# Reading a nanobody interface on bL12, round by round

Target, a bL12 C-terminal domain-containing protein from Dictyobacter: MHIFGGFKNRSQQWEPEKPSFTSLQEEIVWDLTYKGKIFAIKTYRVRTGVGLREAKQAVESIERELKAAANPYMDTDKLQSMVQAGQKLQAIKYYREMTGVGLKEAKEAVDWLGASLCNR

Starting binder, a nanobody of 124 residues: QVQLVESVGGLVQPGDSLRLSCAASGPSFDLYIYAWFRQVPGKEREFVSHIAYFDWTKYADSVEGRFTISRDSAKRTVYLQMNTLAPEDTAAYYCAAVSQFGGPEGYREENLSWGQGTLVTVSS

The predicted pose of the binder on its target:
């Protein structure tokens, strides 16, 4: 039973007909939404060939990046500029101030952003 | 937590249209799935539609083609456009929300935030 109180098994699911995804990020968000994080990690591994740890890290970073972008108080241009300038500690502090996440989560998000910018 | 307030429903005639709105307050409007449910007294609450990030949508078979869910992030409002209304559409309509990143196991009734409901009556 997912979204219907008292409902038993239904052939009708929340899951829409799958669209043509425009990016891996969109496909991962689909899986996070309708399949669950474990499934999203599997998809990432299949699409990229990376190991489990790297895939988990990437999926969690996608989730955090979207949450940060949806925060009306986060200046994403400022965050990107700090990362591009090598100001990692400042970027982590800013990210934590704007999102309220712990140090580990903020560091992972900043590291992922840096890797993304480096990889063109 | 998101708080949800539905617009006033109404009494309409068969074939009429009606648009419901649902104001959502709280941070991170775009990170929630928004859904509409309806309930006829004495029956189970039933899914009508939802809208997720990237504007992915799903409709119950009974309303597909007649109802349209949408949202406006600037106004922090979710809409249900109901066209070609029939007496069978008479129900209390509820707006609901749930965090999209909790995954499908989080879509249980107890995890949803609910509006107070609004009555739509279609004359027979």
């Amino acid at each position: 039973m997912h979204i219907f109180g008292g409902f038993k098994n239904r052939s009708q699911q929340w899951e829409p007909e799958k669209p043509s995804f425009t990016s891996l990020q969109e496909e991962i968000v689909w899986d996070l939404t309708y399949k669950g994080k474990i499934f999203a990690i599997k998809t990432y591994r299949v699409r990229t060939g990376v190991g489990l740890r790297e895939a988990k890290q990437a999926v969690e970073s996608i989730e955090r990046e979207l949450k940060a972008a949806a925060n009306p108080y986060m200046d994403t241009d400022k965050l990107q500029s700090m990362v591009q300038a090598g100001q990692k500690l400042q970027a982590i502090k800013y990210y934590r101030e704007m999102t309220g996440v712990g140090l580990k989560e903020a560091k992972e998000a900043v590291d992922w952003l840096g890797a993304s910018l480096c990889n063109r | 937590q998101v708080q949800l307030v539905e617009s006033v429903g109404g009494l309409v005639q068969p074939g009429d249209s009606l648009r419901l709105s649902c104001a959502a307050s709280g941070p991170s409007f775009d990170l929630y799935i928004y859904a509409w449910f309806r309930q006829v007294p004495g029956k189970e609450r039933e899914f009508v539609s939802h809208i997720a990030y990237f504007d992915w949508t799903k409709y119950a078979d009974s309303v597909e083609g007649r109802f349209t869910i949408s949202r406006d992030s600037a106004k922090r409002t979710v809409y249900l456009q109901m066209n070609t209304l029939a007496p069978e559409d008479t129900a209390a309509y509820y707006c609901a929300a749930v965090s999209q990143f909790g995954g499908p196991e989080g879509y249980r009734e107890e995890n949803l935030s609910w509006g107070q409901g609004t009555l739509v009556t279609v004359s027979s």

## The site

Let's begin with the surface. The bL12 C-terminal domain is best known for helping to bring translation factors to the ribosome. Our nanobody sits on a patch built mostly from helices, with Trp14 near its middle. On one side of the patch are the target's Glu26, Val29 and Trp30; on another, Thr33, Tyr34 and Lys35. Leu66, Lys67 and Ala70 form a further edge, and loop residues such as Phe4, Phe7 and Pro16 fill in the rest.

In the starting design, CDR1 placed Ile33 and Ala35 on Trp14. CDR2 placed Phe54 and Trp56 over Glu26 and Val29, while Lys58 reached the backbone of Gln13 and Glu15. CDR3 covered the Thr33 side with Gln100, Phe101, Pro104 and Tyr107.

Two housekeeping points. Binder residues are numbered straight along the chain, not by an antibody scheme. And every structure and every verdict you'll hear was computed by a model; nothing here was measured at the bench.

## CDR3 and CDR1 around Thr33 and Trp14

The first round paired Q100N/F101Y, and it is predicted to be strongly damaging. In the parent, CDR3 residue Gln100 hydrogen-bonded to the target's Thr33, and its neighbour Phe101 lay against Leu32, Glu63, Leu66 and Lys67. The model could not place the double mutant reliably, so we have no new contacts to read. One possible reason is that asparagine, the shorter amide, reached Thr33 less well. The starting design remained the parent.

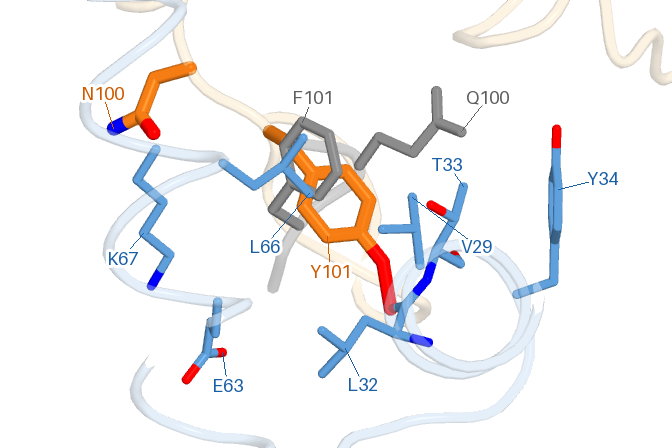
Close-up of Q100N/F101Y, with the old side chains in gray, the new ones in orange and target residues including Leu32, Thr33, Leu66 and Lys67 in blue. Each close-up shows one of several predicted models, with close polar atoms joined by dashes; some don't hold up in repeat predictions, and the text doesn't count them.

Next came Y59P/Y107R, predicted to be damaging. Position 59, in CDR2, had no steady contact before or after. Tyr107, in CDR3, had packed on the target's Trp14 and Thr33 and hydrogen-bonded to the Thr33 backbone; Arg107 did none of this. The whole pose shifted, and Pro104 came away from Tyr34 and Lys35. Perhaps a charged, non-aromatic side chain was a poor partner for Trp14, though proline at 59 may have contributed. The parent was unchanged.

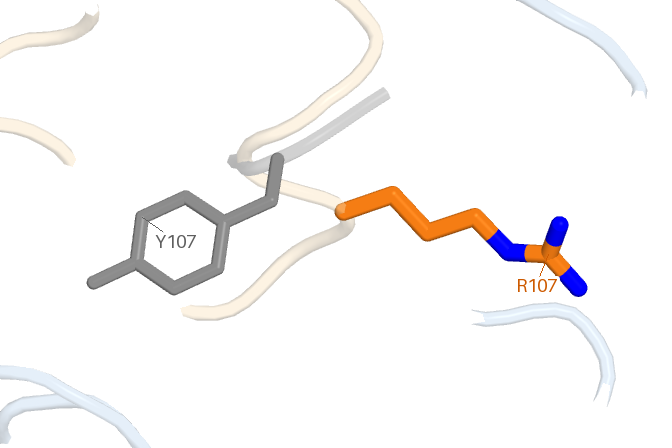
Close-up of Y107R, with the old binder laid onto the new pose; no target residue is close enough to be drawn.

The following round tried I33F/G103L, and the prediction is strongly damaging. Ile33, in CDR1, had packed on Trp14, while Gly103, in CDR3, only grazed the target's Leu32 and Thr33. Again the modelled pose was too uncertain to interpret. Both mutations add bulk in close quarters, so crowding is a fair guess, but the pair can't be separated. We kept the same parent.

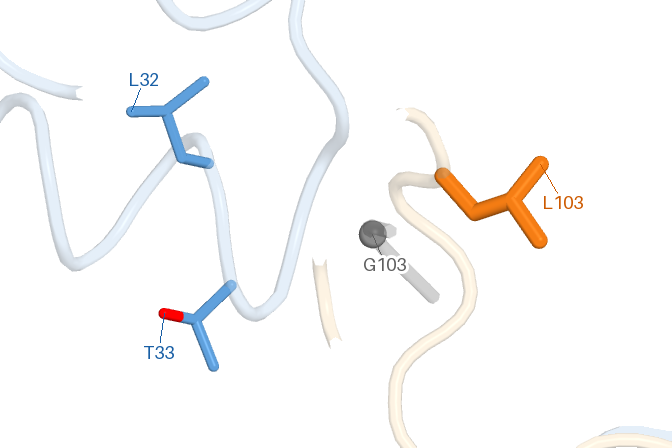
Close-up of G103L, the variant laid onto the earlier design's pose, with the target's Leu32 and Thr33.

Position 33 returned in I33R/E109H, which is expected to be damaging. Arg33 left Trp14 and turned to Thr33, packing there and hydrogen-bonding to its backbone. His109, in CDR3, gained packing on the target's Phe7. Elsewhere, His50 lost Pro16, Gln100 lost its packing on Thr33, and Pro104 lost Tyr34. A likely reading is that a large charged side chain suited the Trp14 contact less well than a greasy one. The starting design stayed on as the parent.

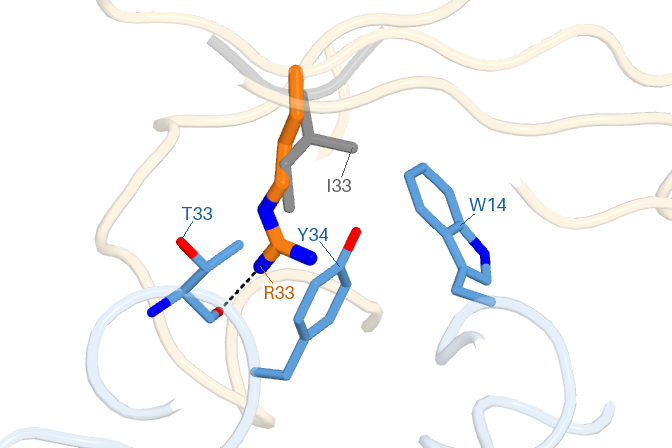
Close-up of I33R, with the target's Trp14, Thr33 and Tyr34.

## CDR2 over Glu26 and Val29

Now to CDR2, with F54V/T57R, predicted to be damaging. Phe54 had packed on the target's Glu26 and Val29; Val54 held no steady contact. Position 57 merely brushed Pro16 in either form. The pose shifted, and Trp56 lost its packing on Glu26. Valine is much smaller than phenylalanine, so it may simply have left this patch uncovered. The parent carried on unchanged.

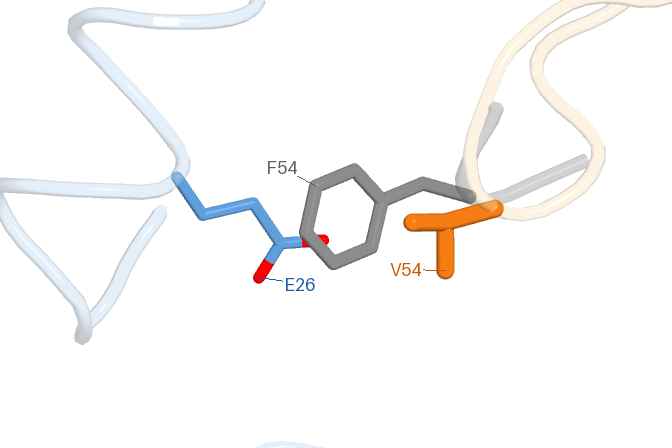
Close-up of F54V, with the old binder laid onto the new pose and the target's Glu26.

The same position was changed in F54Q/V98L, and the model again calls the result damaging. Gln54 just grazed Glu26 and no longer packed on Val29. Leu98, in CDR3, did gain packing on Trp14, and Tyr53 picked up Val29, but Trp56 gave up Glu26 and Gln100 gave up its packing on Thr33. A polar, non-aromatic side chain probably covered Val29 poorly. There was no change of parent.

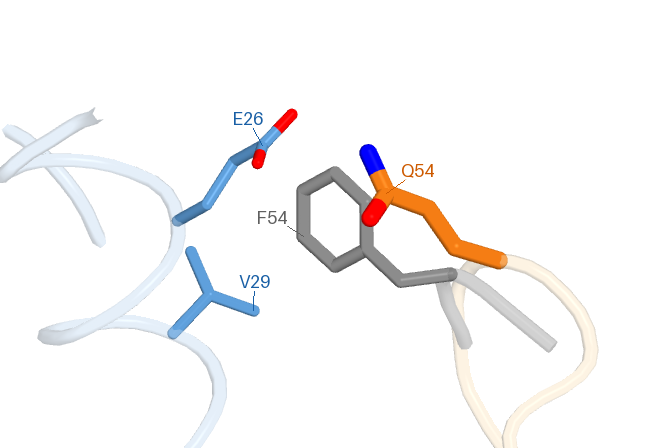
Close-up of F54Q, with the target's Glu26 and Val29.

## From Tyr34 across to Lys67

The next pair was A52F/F101M, and it is predicted to be strongly damaging. Ala52, in CDR2, had only skimmed the target's Tyr34; Phe101 was the CDR3 residue spread over Leu32, Glu63, Leu66 and Lys67. No trustworthy pose came back, so the contacts cannot tell us which mutation mattered. Swapping a tiny alanine for a bulky ring beside Tyr34 may have caused a clash. The parent held its place.

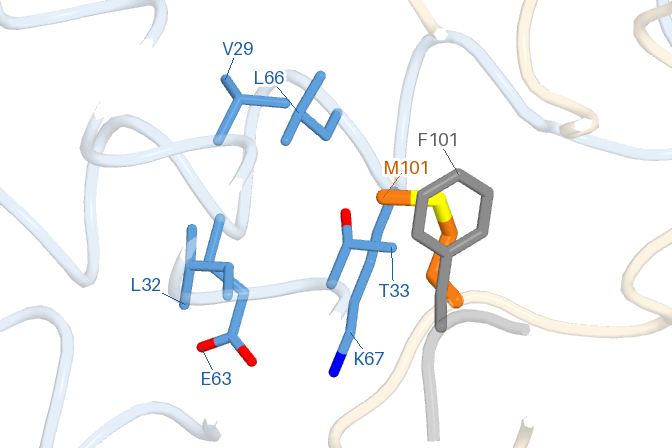
Close-up of F101M, with target residues including Leu32, Glu63, Leu66 and Lys67.

Then Q100F/P104S, also strongly damaging by prediction. The parent's Gln100 hydrogen-bonded to Thr33, and its Pro104 packed on the target's Tyr34 and Lys35. This variant, too, lacked a pose firm enough to read. Phenylalanine's side chain cannot make glutamine's hydrogen bond, which may be part of the cost, though serine at 104 is just as open to suspicion. The starting design was still the parent.

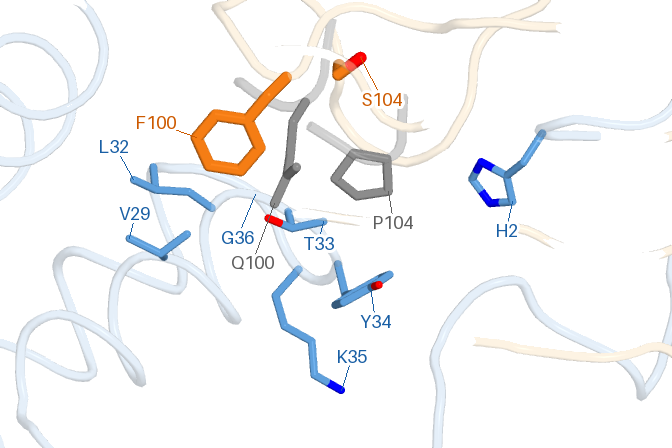
Close-up of Q100F/P104S, the variant laid onto the earlier design's pose, with target residues including Thr33, Tyr34 and Lys35.

## Val29, Phe4 and Trp14

Round nine was F54Y/L112F, predicted to be advantageous. Tyr54 kept the packing on the target's Glu26 and Val29. At the far end of CDR3, Leu112 had made no steady contact, whereas Phe112 packed on the target's Phe4. An aromatic side chain suits a greasy loop residue like that, so the new contact may have helped, but the two mutations were not tested apart. Both were carried forward into a new parent.

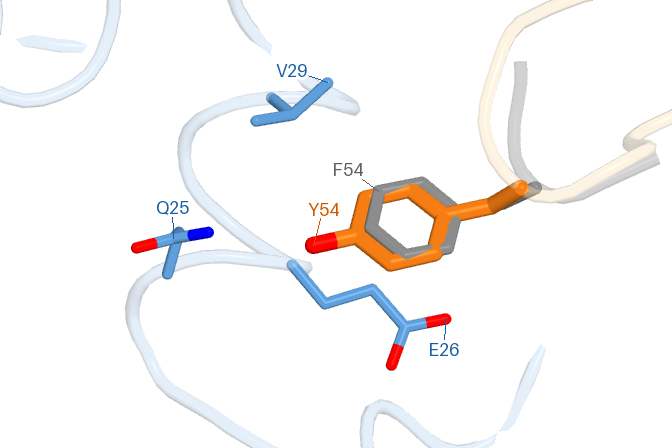
Close-up of F54Y, with the target's Gln25, Glu26 and Val29.

On that parent came I33V/Y107F, again predicted to be advantageous. Val33 only skimmed Trp14 and Thr33. Phe107 gave up the hydrogen bond to the Thr33 backbone but packed on Trp14, Thr33 and Tyr34. Around them, Ala35 and Phe37 gained packing on Trp14, and Trp56 gained a hydrogen bond to Glu26, while Gln100's packing on Thr33 was lost. Trimming Ile33 may have let neighbours settle closer to Trp14. Both mutations joined the parent.

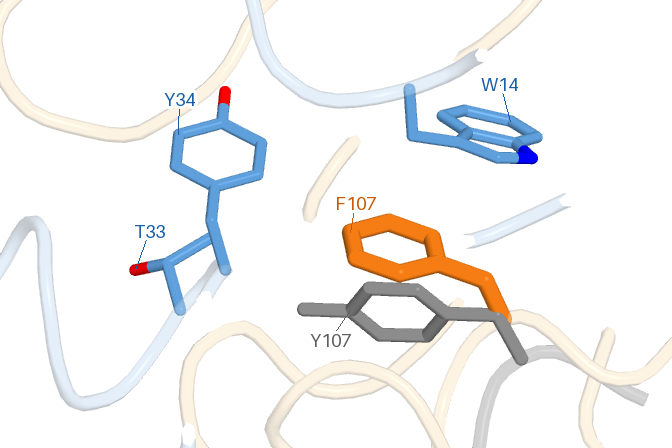
Close-up of Y107F, with the target's Trp14, Thr33 and Tyr34.

## The Trp14 to Pro16 corner and the Thr33 side

With the updated parent, the next round was H50V/K58Y, predicted to be strongly damaging. His50, in CDR2, had packed on the target's Trp14, Pro16 and Tyr34 and hydrogen-bonded to Tyr34; Val50 sat on Ile3 and Phe4 instead. Lys58 had hydrogen-bonded to the backbone of Gln13 and Glu15; Tyr58 bonded to Trp30 and kept only the Pro16 packing. The pose moved. Valine cannot replace histidine's side-chain hydrogen bond, one plausible cost among several. The parent stood.

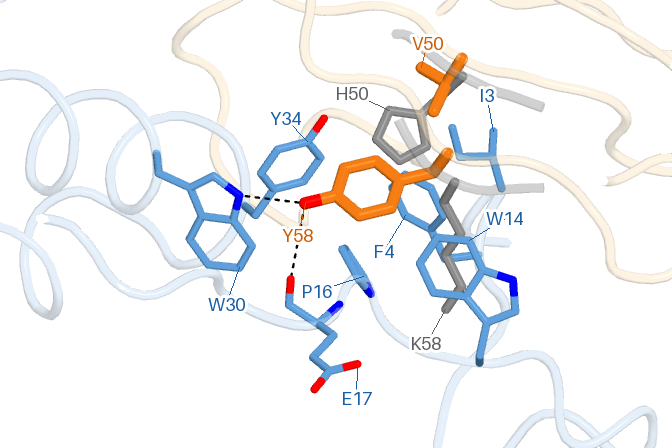
Close-up of H50V/K58Y, with target residues including Phe4, Trp14, Pro16, Trp30 and Tyr34.

D55G/P104R followed, and it is modelled as damaging. Position 55 touched nothing steadily in either form. Arg104 formed a salt bridge with the target's Glu15 and packed on Ser11 and Lys35, but it lost Pro104's packing on Tyr34. Trp56 also lost its hydrogen bond to Glu26. Arginine brought a positive charge close to Lys35, and that repulsion may have offset the salt bridge. The parent remained as it was.

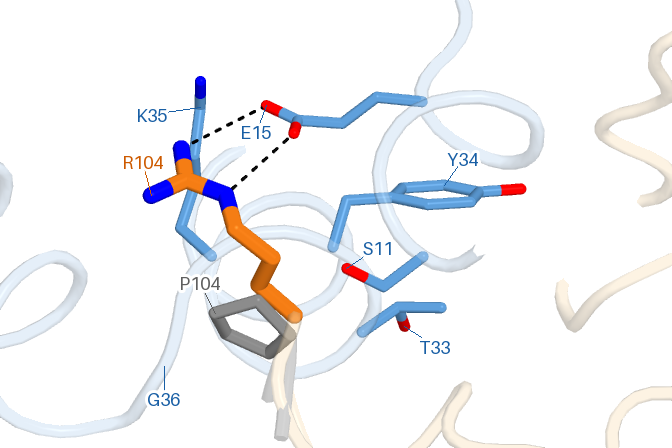
Close-up of P104R, with target residues including Ser11, Glu15, Tyr34 and Lys35.

Next up was Q100R/F107L, with a strongly damaging prediction. Gln100 had been hydrogen-bonded to Thr33 through its own backbone as well as by a further bond, and Phe107 packed on Trp14, Thr33 and Tyr34. The variant's pose was too unsure to show what replaced them. Leucine is greasy but has no aromatic ring to offer Trp14, which may matter; arginine's share is unknown. The parent was not replaced.

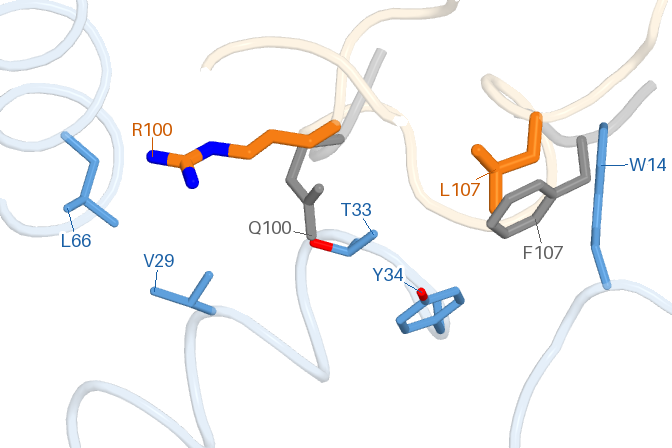
Close-up of Q100R/F107L, with target residues including Trp14, Thr33 and Tyr34.

The round after that combined Y54L/K58N, predicted to be damaging. Tyr54 had by now hydrogen-bonded to the target's Gln25 while packing on Glu26 and Val29; Leu54 kept only Glu26. Asn58 still bonded to the backbone of Gln13 and Glu15, and added Trp14, so lost hydrogen bonds at 58 don't explain the result. The missing aromatic ring at 54 is the likelier loss. The same parent went on.

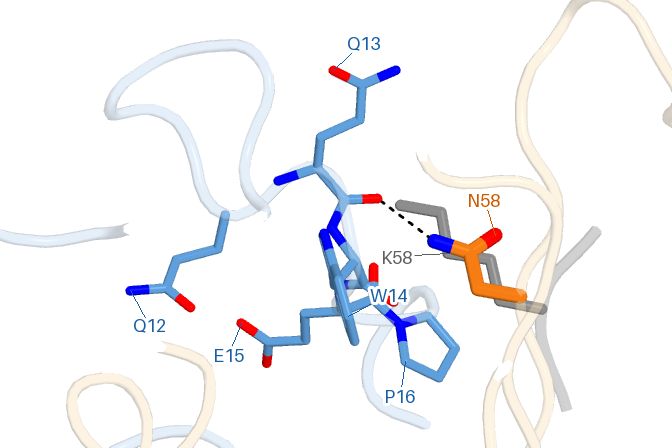
Close-up of K58N, with target residues including Gln13, Trp14, Glu15 and Pro16.

P104N/E109W came next, and is expected to be damaging. Asn104 dropped Tyr34 and Lys35 for Ile38. Trp109 kept the target's Phe7 but not Phe4, despite being larger than Glu109. Trp56's hydrogen bond to Glu26 disappeared, as did backbone hydrogen bonds from Gln100 and Gly103. Polar asparagine may have been a weaker packing partner for Tyr34 than proline. The parent was retained.

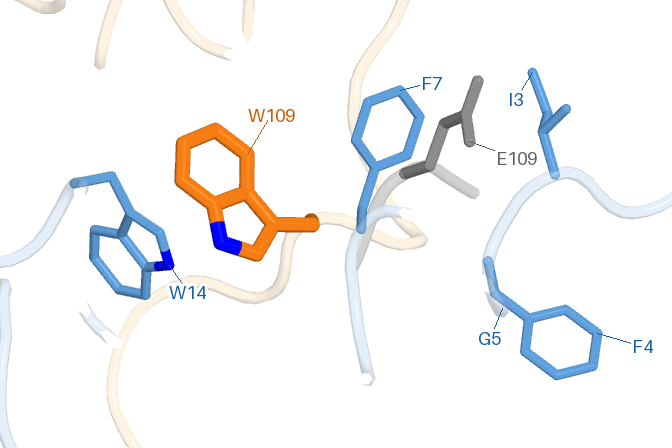
Close-up of E109W, with target residues including Phe4, Phe7 and Trp14.

Last came K58V/F107Q, predicted to be strongly damaging. Val58 still packed on Trp14 and Pro16, but its side chain could not hydrogen-bond to the Gln13 and Glu15 backbone. Gln107 bonded to the Thr33 backbone yet lost the packing on Trp14 and Tyr34. The pose shifted, and Ala35 left Trp14. Replacing a polar anchor with a greasy side chain is one likely problem; the ring lost at 107 may be another. The parent stayed put.

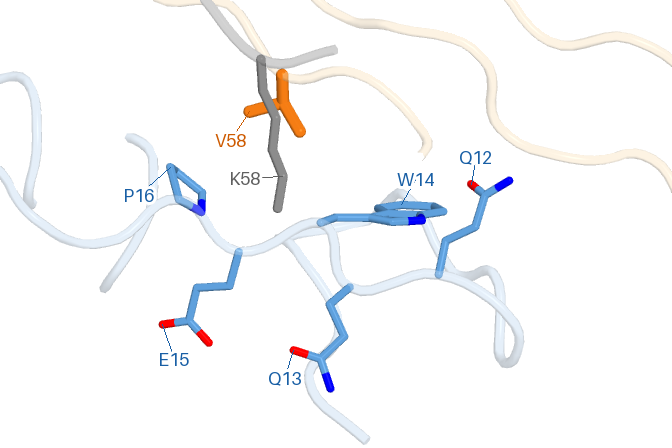
Close-up of K58V, with target residues including Gln13, Trp14, Glu15 and Pro16.

The best design overall is therefore the parent formed by I33V/Y107F on top of F54Y/L112F. It is predicted to be far better than the starting design, with moderate confidence in its modelled interface.

Final binder: QVQLVESVGGLVQPGDSLRLSCAASGPSFDLYVYAWFRQVPGKEREFVSHIAYYDWTKYADSVEGRFTISRDSAKRTVYLQMNTLAPEDTAAYYCAAVSQFGGPEGFREENFSWGQGTLVTVSS

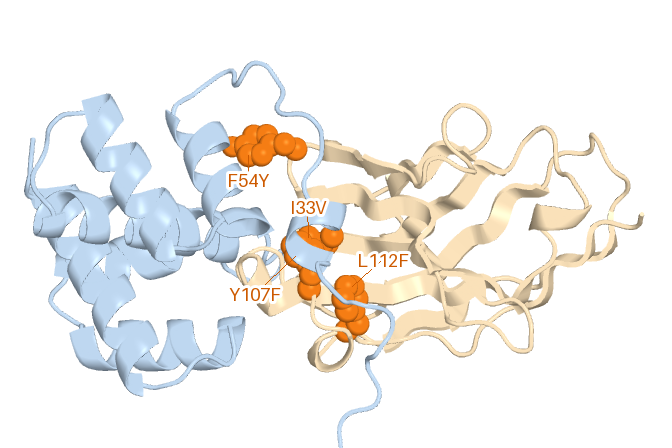
The whole final complex, target in pale blue and binder in pale orange, with the side chains that differ from the start as orange spheres.

## What this target wants from a binder

The predictions favor an aromatic side chain at 54, over the target's Glu26 and Val29: tyrosine was in an improved pair, while valine, glutamine and leucine all appeared in worse ones. They favor another at 107, against Trp14, Thr33 and Tyr34. There, phenylalanine did well, and arginine, leucine and glutamine did not, even though glutamine bonded to the Thr33 backbone.

Position 33 seems to want something small and greasy beside Trp14; avoid phenylalanine's bulk or arginine's charge. At 58, lysine remains the best choice seen, joining backbone hydrogen bonds to packing near Pro16. Keep glutamine at 100 facing Thr33, phenylalanine at 101 over Leu66 and Lys67, and proline at 104 on Tyr34 and Lys35, where added positive charge looks unwise. Histidine at 50 and glutamate at 109 are also safest left alone, on thinner evidence.

Phenylalanine at 112 looks promising near Phe4 and Trp14. But hold all of this loosely: every round changed two positions at once, so each lesson is a pattern across pairs, not an isolated effect.